The target is a class I cytochrome c from Sulfuricurvum, a member of a family of electron-carrying heme proteins.

Target sequence: MMKKLLVLSVLGVSALCAADGAKLFGAKCAECHGGDGKDVSISGKAIAGDAATLTKLVGYKNGSFGGEQKATMQGSIAGLSDDDLKAIAAHVGTLK

The starting design is an 83-residue minibinder: MERVERGFRIILRNAIALAESPEAKGMSREERASLIDALERDNRTVFHRLAPEKSEADFEEFFAEFRRQYAPQFARFYSLVLN

The two are predicted to dock like this:
Amino acid sequence: MMKKLLVLSVLGVSALCAADGAKLFGAKCAECHGGDGKDVSISGKAIAGDAATLTKLVGYKNGSFGGEQKATMQGSIAGLSDDDLKAIAAHVGTLK
Amino acid sequence: MERVERGFRIILRNAIALAESPEAKGMSREERASLIDALERDNRTVFHRLAPEKSEADFEEFFAEFRRQYAPQFARFYSLVLN
Repeated sequence: MMKKLLVLSVLGVSALCAADGAKLFGAKCAECHGGDGKDVSISGKAIAGDAATLTKLVGYKNGSFGGEQKATMQGSIAGLSDDDLKAIAAHVGTLK
Repeated sequence: MERVERGFRIILRNAIALAESPEAKGMSREERASLIDALERDNRTVFHRLAPEKSEADFEEFFAEFRRQYAPQFARFYSLVLN
């Protein structure tokens, strides 16, 4: 609890969290999509290497894109900046 | 059914995160209340993906049990989206 509160407090300013796609992916995405982006058991589809990832993330954030689990994806990236989404998308693009 | 329960836990946590988020502050009361239906829909989707042989009645029973097991977390979620 204390460690989470300290991290959230520091990250809440965004100035300390330069967009780190690998860390953000691990914290926000990997439990549904797997560390390699290929886990389909909860997400329903693999995302590794998806060139459209940024477009999809922006759409999930603003509610203009949404598939089967729109609200869950919107919740997973809730509060992230556009730069955060770009960093995640760059990381996802590197996954094989 | 352990994978289904894990999926339900993730969905619940993300629903609470959305309800706590700045994005939810821009939602109307009706839009926030609709997140209750969205949570159930997402859980139903995952249930049938992971257990396609199970019926809708099986989902309803399993989801009711999940809600009972995670009642404090659901109470927090309801408080966030209904207030």

The site combines helical target residues, including E31, C32 and T72, with loops around I42 and E68. The binder faces it with helices 1 and 3. All structures and binding effects here are computed estimates that only experiments could confirm. Each round changes the reference, the best binder so far.

What does R6→I + R13→E do in helix 1?

Result: Computed binding stays about level. R6 gives up its hydrogen bond to the backbone of target E31, and position 13 trades a salt bridge with E31 for a nearby like charge. Binder N14 also loses its bond to the target T72 backbone. Binder R9 now pairs with E31, which may compensate. The reference stays.

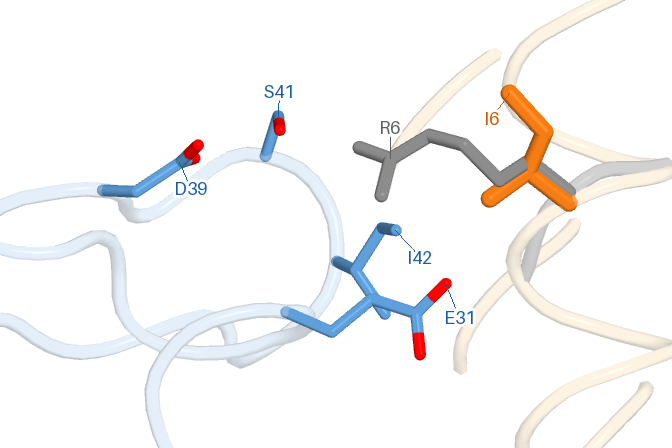
R6→I near target E31, S41 and I42, with the old side chain gray, the new one orange and target residues blue. Dashes in these pictures mark polar contacts in a single prediction; the text goes by what most predictions agree on, which may be fewer bonds.

How does I10→F + R49→N fare?

Result: The design is predicted to bind more weakly, and its placement becomes uncertain. I10 rests on target E31 and C32, while R49, in helix 3, bonds to the target I42 backbone and pairs with E68. Phenylalanine may be too bulky, or the neutral asparagine too short.

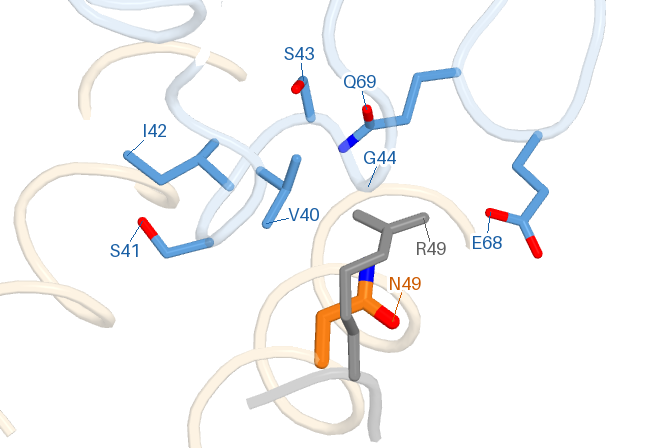
R49→N near target I42, G44 and E68.

What about I10→L + D42→E?

Result: Computed binding goes up. L10 keeps isoleucine's contacts. In helix 3, D42 already touches target Q69 and hydrogen-bonds to T72, but E42 also reaches A71 and bonds to the backbone of K70, A71 and T72. Its extra carbon plausibly supplies the reach, though the changes are not tested separately. Binder N14 loses its backbone bond to target T72, yet this pair becomes the reference.

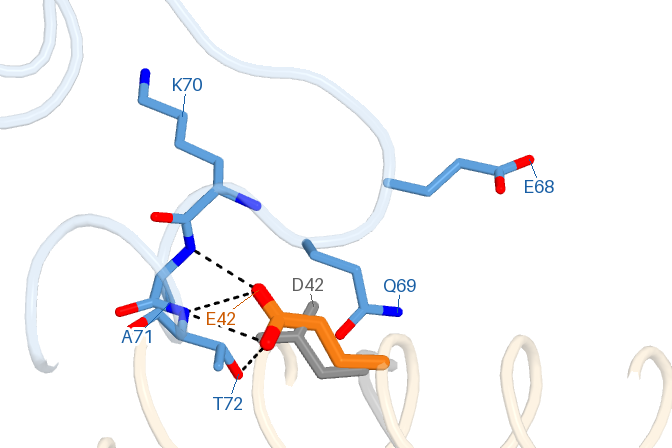
D42→E beside target residues E68 through T72.

What happens with L10→K alone?

Result: The change is predicted to weaken binding. Lysine lies against target E31 and C32 as leucine does, but forms no salt bridge with E31. An unpaired charge probably suits this spot less than a nonpolar side chain.

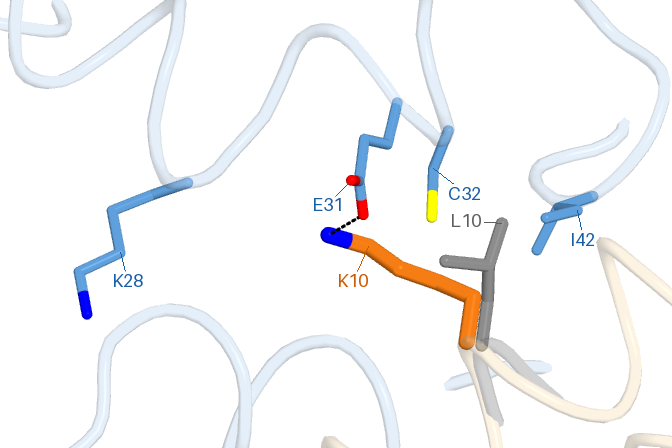
L10→K near target K28, E31, C32 and I42.

What does R49→F + L50→W do in helix 3?

Result: Computed binding goes down sharply, and no reliable pose emerges. Phenylalanine cannot make arginine's bonds to the target I42 backbone and E68, and tryptophan adds bulk where L50 meets target S41. Either could be responsible.

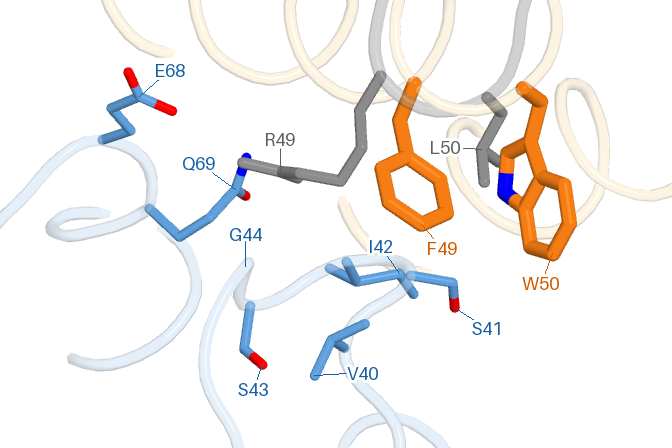
R49→F + L50→W near target S41, I42, G44 and E68.

How does L18→E + E42→D turn out?

Result: The design is predicted to bind far more weakly, with no dependable placement. Position 18, in helix 1, gains a charge where leucine covers target A71 and Q74, and position 42 shortens where it bonds to the target backbone. The starting design docks with D42, so shortening alone is unlikely to explain everything.

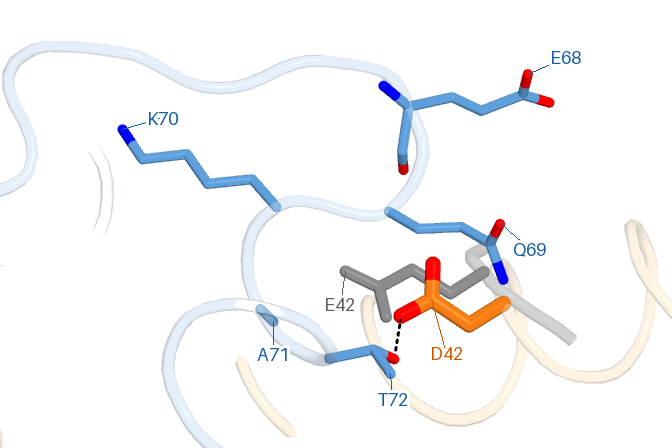
E42→D beside target Q69, K70, A71 and T72.

What comes of A15→F + T45→V?

Result: The pair is predicted to improve binding. A15, in helix 1, has no lasting contact, whereas F15 reaches target A71 and T72. In helix 3, V45 meets target E68 as threonine does, with a methyl replacing the hydroxyl. Binder N14 regains its T72 backbone bond, E42 touches target E68, and R49 bonds to target Q69. Added nonpolar contact may settle the whole interface. Both changes enter the reference.

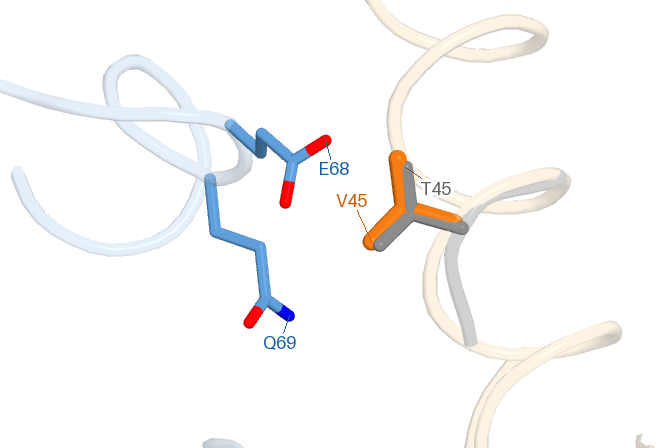
T45→V beside target E68 and Q69.

What is the effect of L18→I + L35→I?

Result: Computed binding goes down. I18 and binder A17 gain contact with target G75, while position 35, in helix 3, remains peripheral. However, binder F15 loses target T72, and binder E23 loses target A78 and G79. Isoleucine's branch near the backbone may shift the fit.

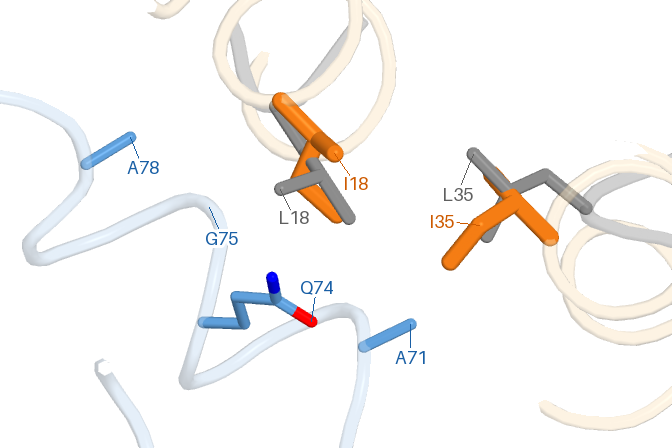
L18→I + L35→I near target A71, Q74, G75 and A78.

Where does F15→A + V45→I lead?

Result: It is predicted to impair binding. I45 still meets target E68, but A15 cannot reach target A71 or T72. Binder N14 and E42 lose bonds to the target backbone at T72 and K70, respectively. This suggests that the ring supports its neighbors, although I45 may share in the loss.

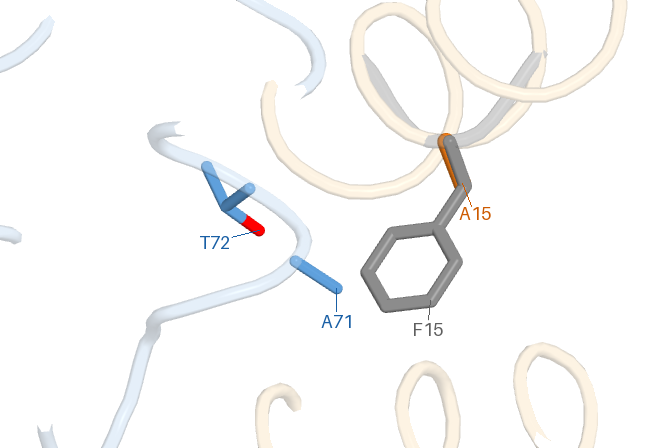
F15→A beside target A71 and T72.

What does A17→R + P22→R do?

Result: Computed binding is essentially unchanged. Position 17 only grazes target G75 and A78 with either residue, and position 22, in helix 2, loses a faint contact with target G79. Neither arginine finds a partner, and the reference stays.

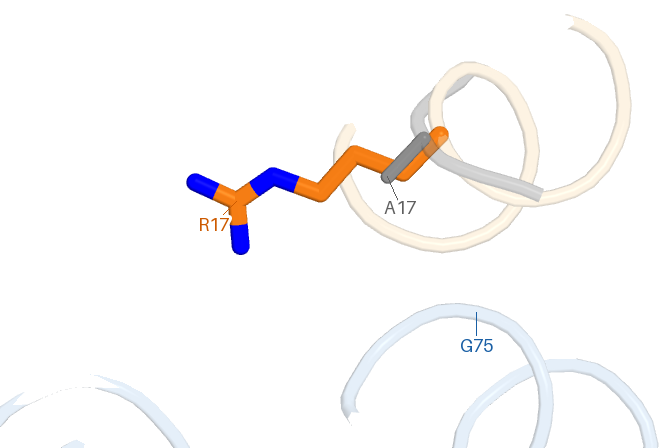
A17→R beside target G75.

How about G7→A + E23→K?

Result: The design is predicted to bind more tightly. In helix 1, alanine's methyl turns a glancing contact with target I42 into real packing, and alanine generally favors a helix more than glycine does. In helix 2, K23 gives up glutamate's contacts with target A78 and G79 and only brushes K61, N62, G63 and Q74. The contacts point toward A7 without isolating it. Both changes are carried forward.

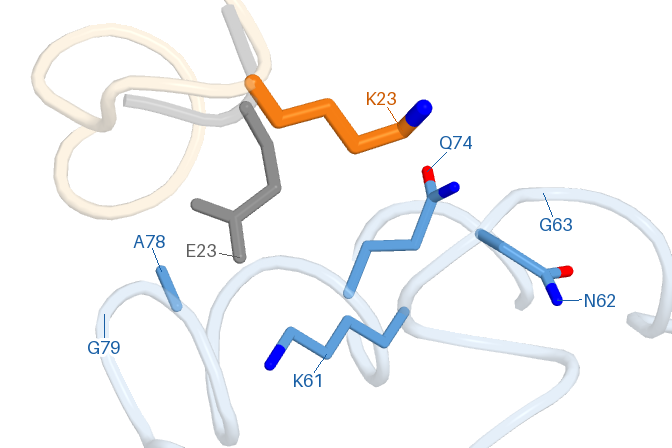
E23→K near target K61, N62, Q74, A78 and G79.

What follows from F15→M + L18→K?

Result: Computed binding goes down. M15 keeps target A71 but loses T72. K18 retains leucine's contacts and bonds to target Q74, and binder K23 bonds to the target K61 backbone. Meanwhile, binder N14 and R49 lose their bonds to target T72 and Q69. The new polar contacts apparently cannot offset these losses.

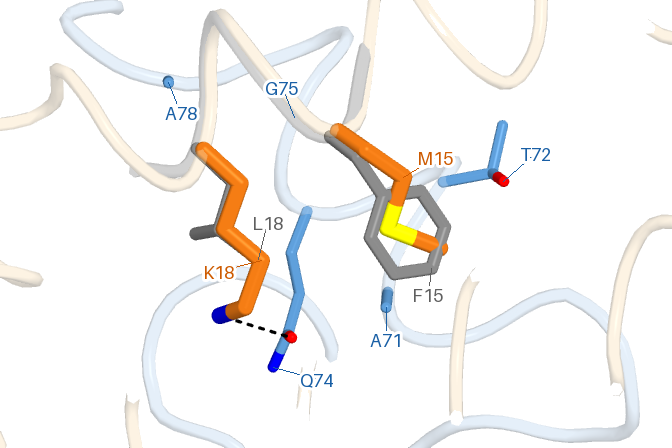
L18→K + F15→M near target A71, T72 and Q74.

How does L35→I + R49→Q compare?

Result: The pair is predicted to weaken binding. Q49 preserves the bond to the target I42 backbone but loses G44, Q69 and the E68 salt bridge, suggesting that arginine's length and charge matter. I35 also loses a slight contact with target A71.

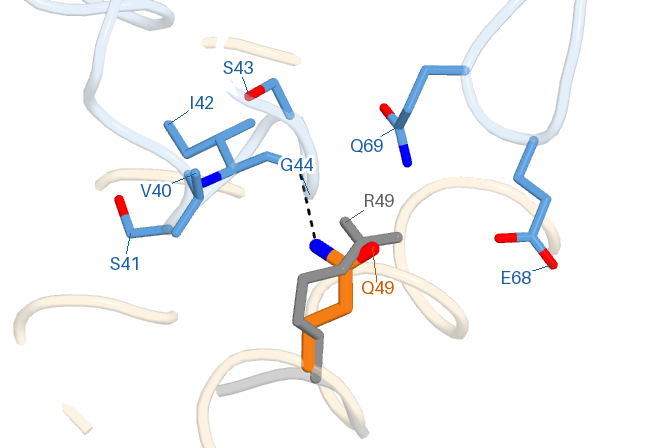
R49→Q near target I42, G44, E68 and Q69.

What about R6→Y + R49→H?

Result: This design is predicted to bind more weakly. Y6 no longer bonds to the target E31 backbone, and H49 merely skims the target loops, without arginine's hydrogen bonds or salt bridge. Replacing R6 was tolerated earlier, so position 49 is the likelier cause.

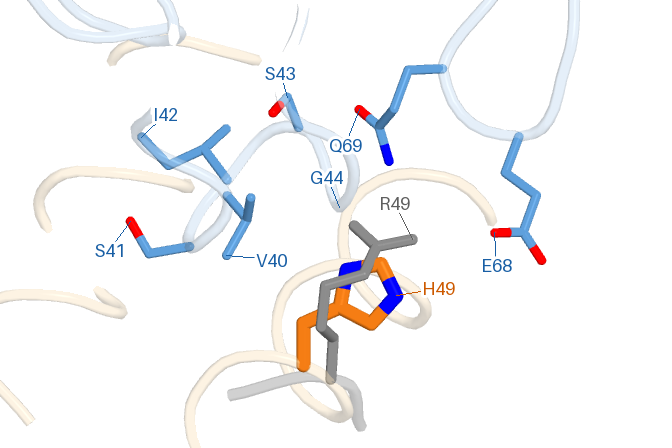
R49→H near target S41, I42, G44 and E68.

What does L35→I + V45→Y bring?

Result: It is predicted to impair binding. Y45 touches target Q69 as well as E68, but binder R49 abandons both for the backbone of target V40 and S41. Binder V46 loses target I42, and I35 again loses target A71. The large ring may displace the arginine.

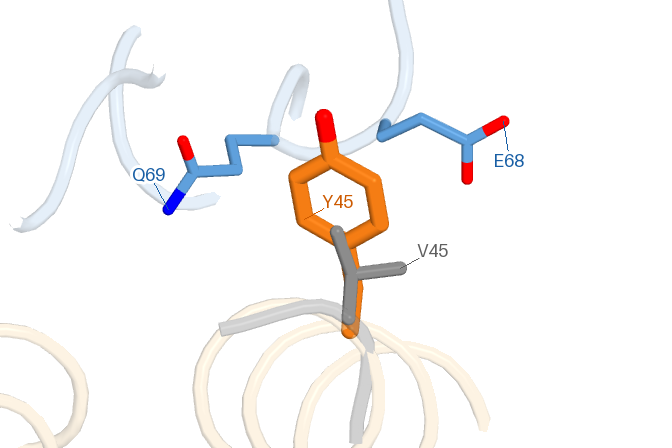
V45→Y beside target E68 and Q69.

What happens with R3→H, early in helix 1?

Result: Computed binding goes up. Neither residue holds a contact with the target, so the interface offers no explanation. H3 joins the reference.

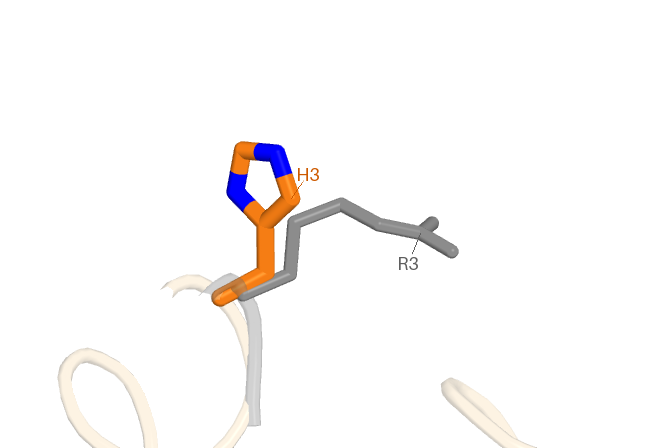
R3→H, with no target residue close enough to be drawn.

How does I11→V + E42→M fare?

Result: Computed binding goes down steeply, and the binder's position becomes unreliable. I11, in helix 1, only grazes target T72. Methionine has roughly glutamate's length but lacks the carboxylate that bonds to target K70, A71 and T72, making it the more probable cause.

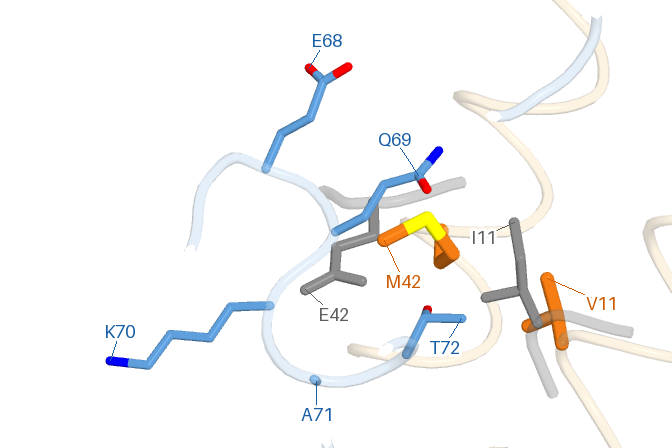
E42→M + I11→V near target K70, A71 and T72.

The best design overall carries R3→H + G7→A + I10→L + A15→F + E23→K + D42→E + T45→V and is predicted to bind far more tightly than the start.

Final sequence: MEHVERAFRLILRNFIALAESPKAKGMSREERASLIDALERENRVVFHRLAPEKSEADFEEFFAEFRRQYAPQFARFYSLVLN

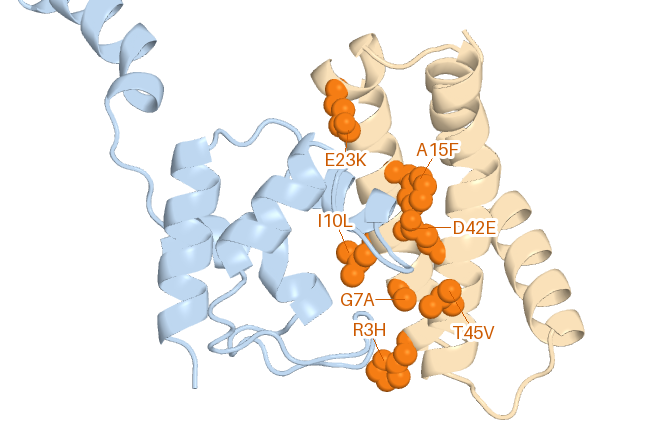
The final complex, with the target pale blue, the binder pale orange and side chains that differ from the start as orange spheres.

The predictions favor two polar anchors in binder helix 3: glutamate at 42, bonding to target K70 through T72, and arginine at 49, linking the target I42 backbone with E68 and Q69. Around them they favor well-fitted nonpolar side chains: A7 on target I42, L10 on E31 and C32, F15 on A71 and T72, L18 on A71 and Q74, V45 on E68, V46 on I42 and Q69, and L50 on S41. Binder N14 adds a bond to the target T72 backbone, while R6 and R13 engage target E31 but appear more replaceable.

The predictions disfavor lysine at binder position 10. With less certainty, since these changes come in pairs, they also disfavor replacing either anchor, a smaller residue at 15, a charge at 18, isoleucine at 18 or 35, and extra bulk at 45.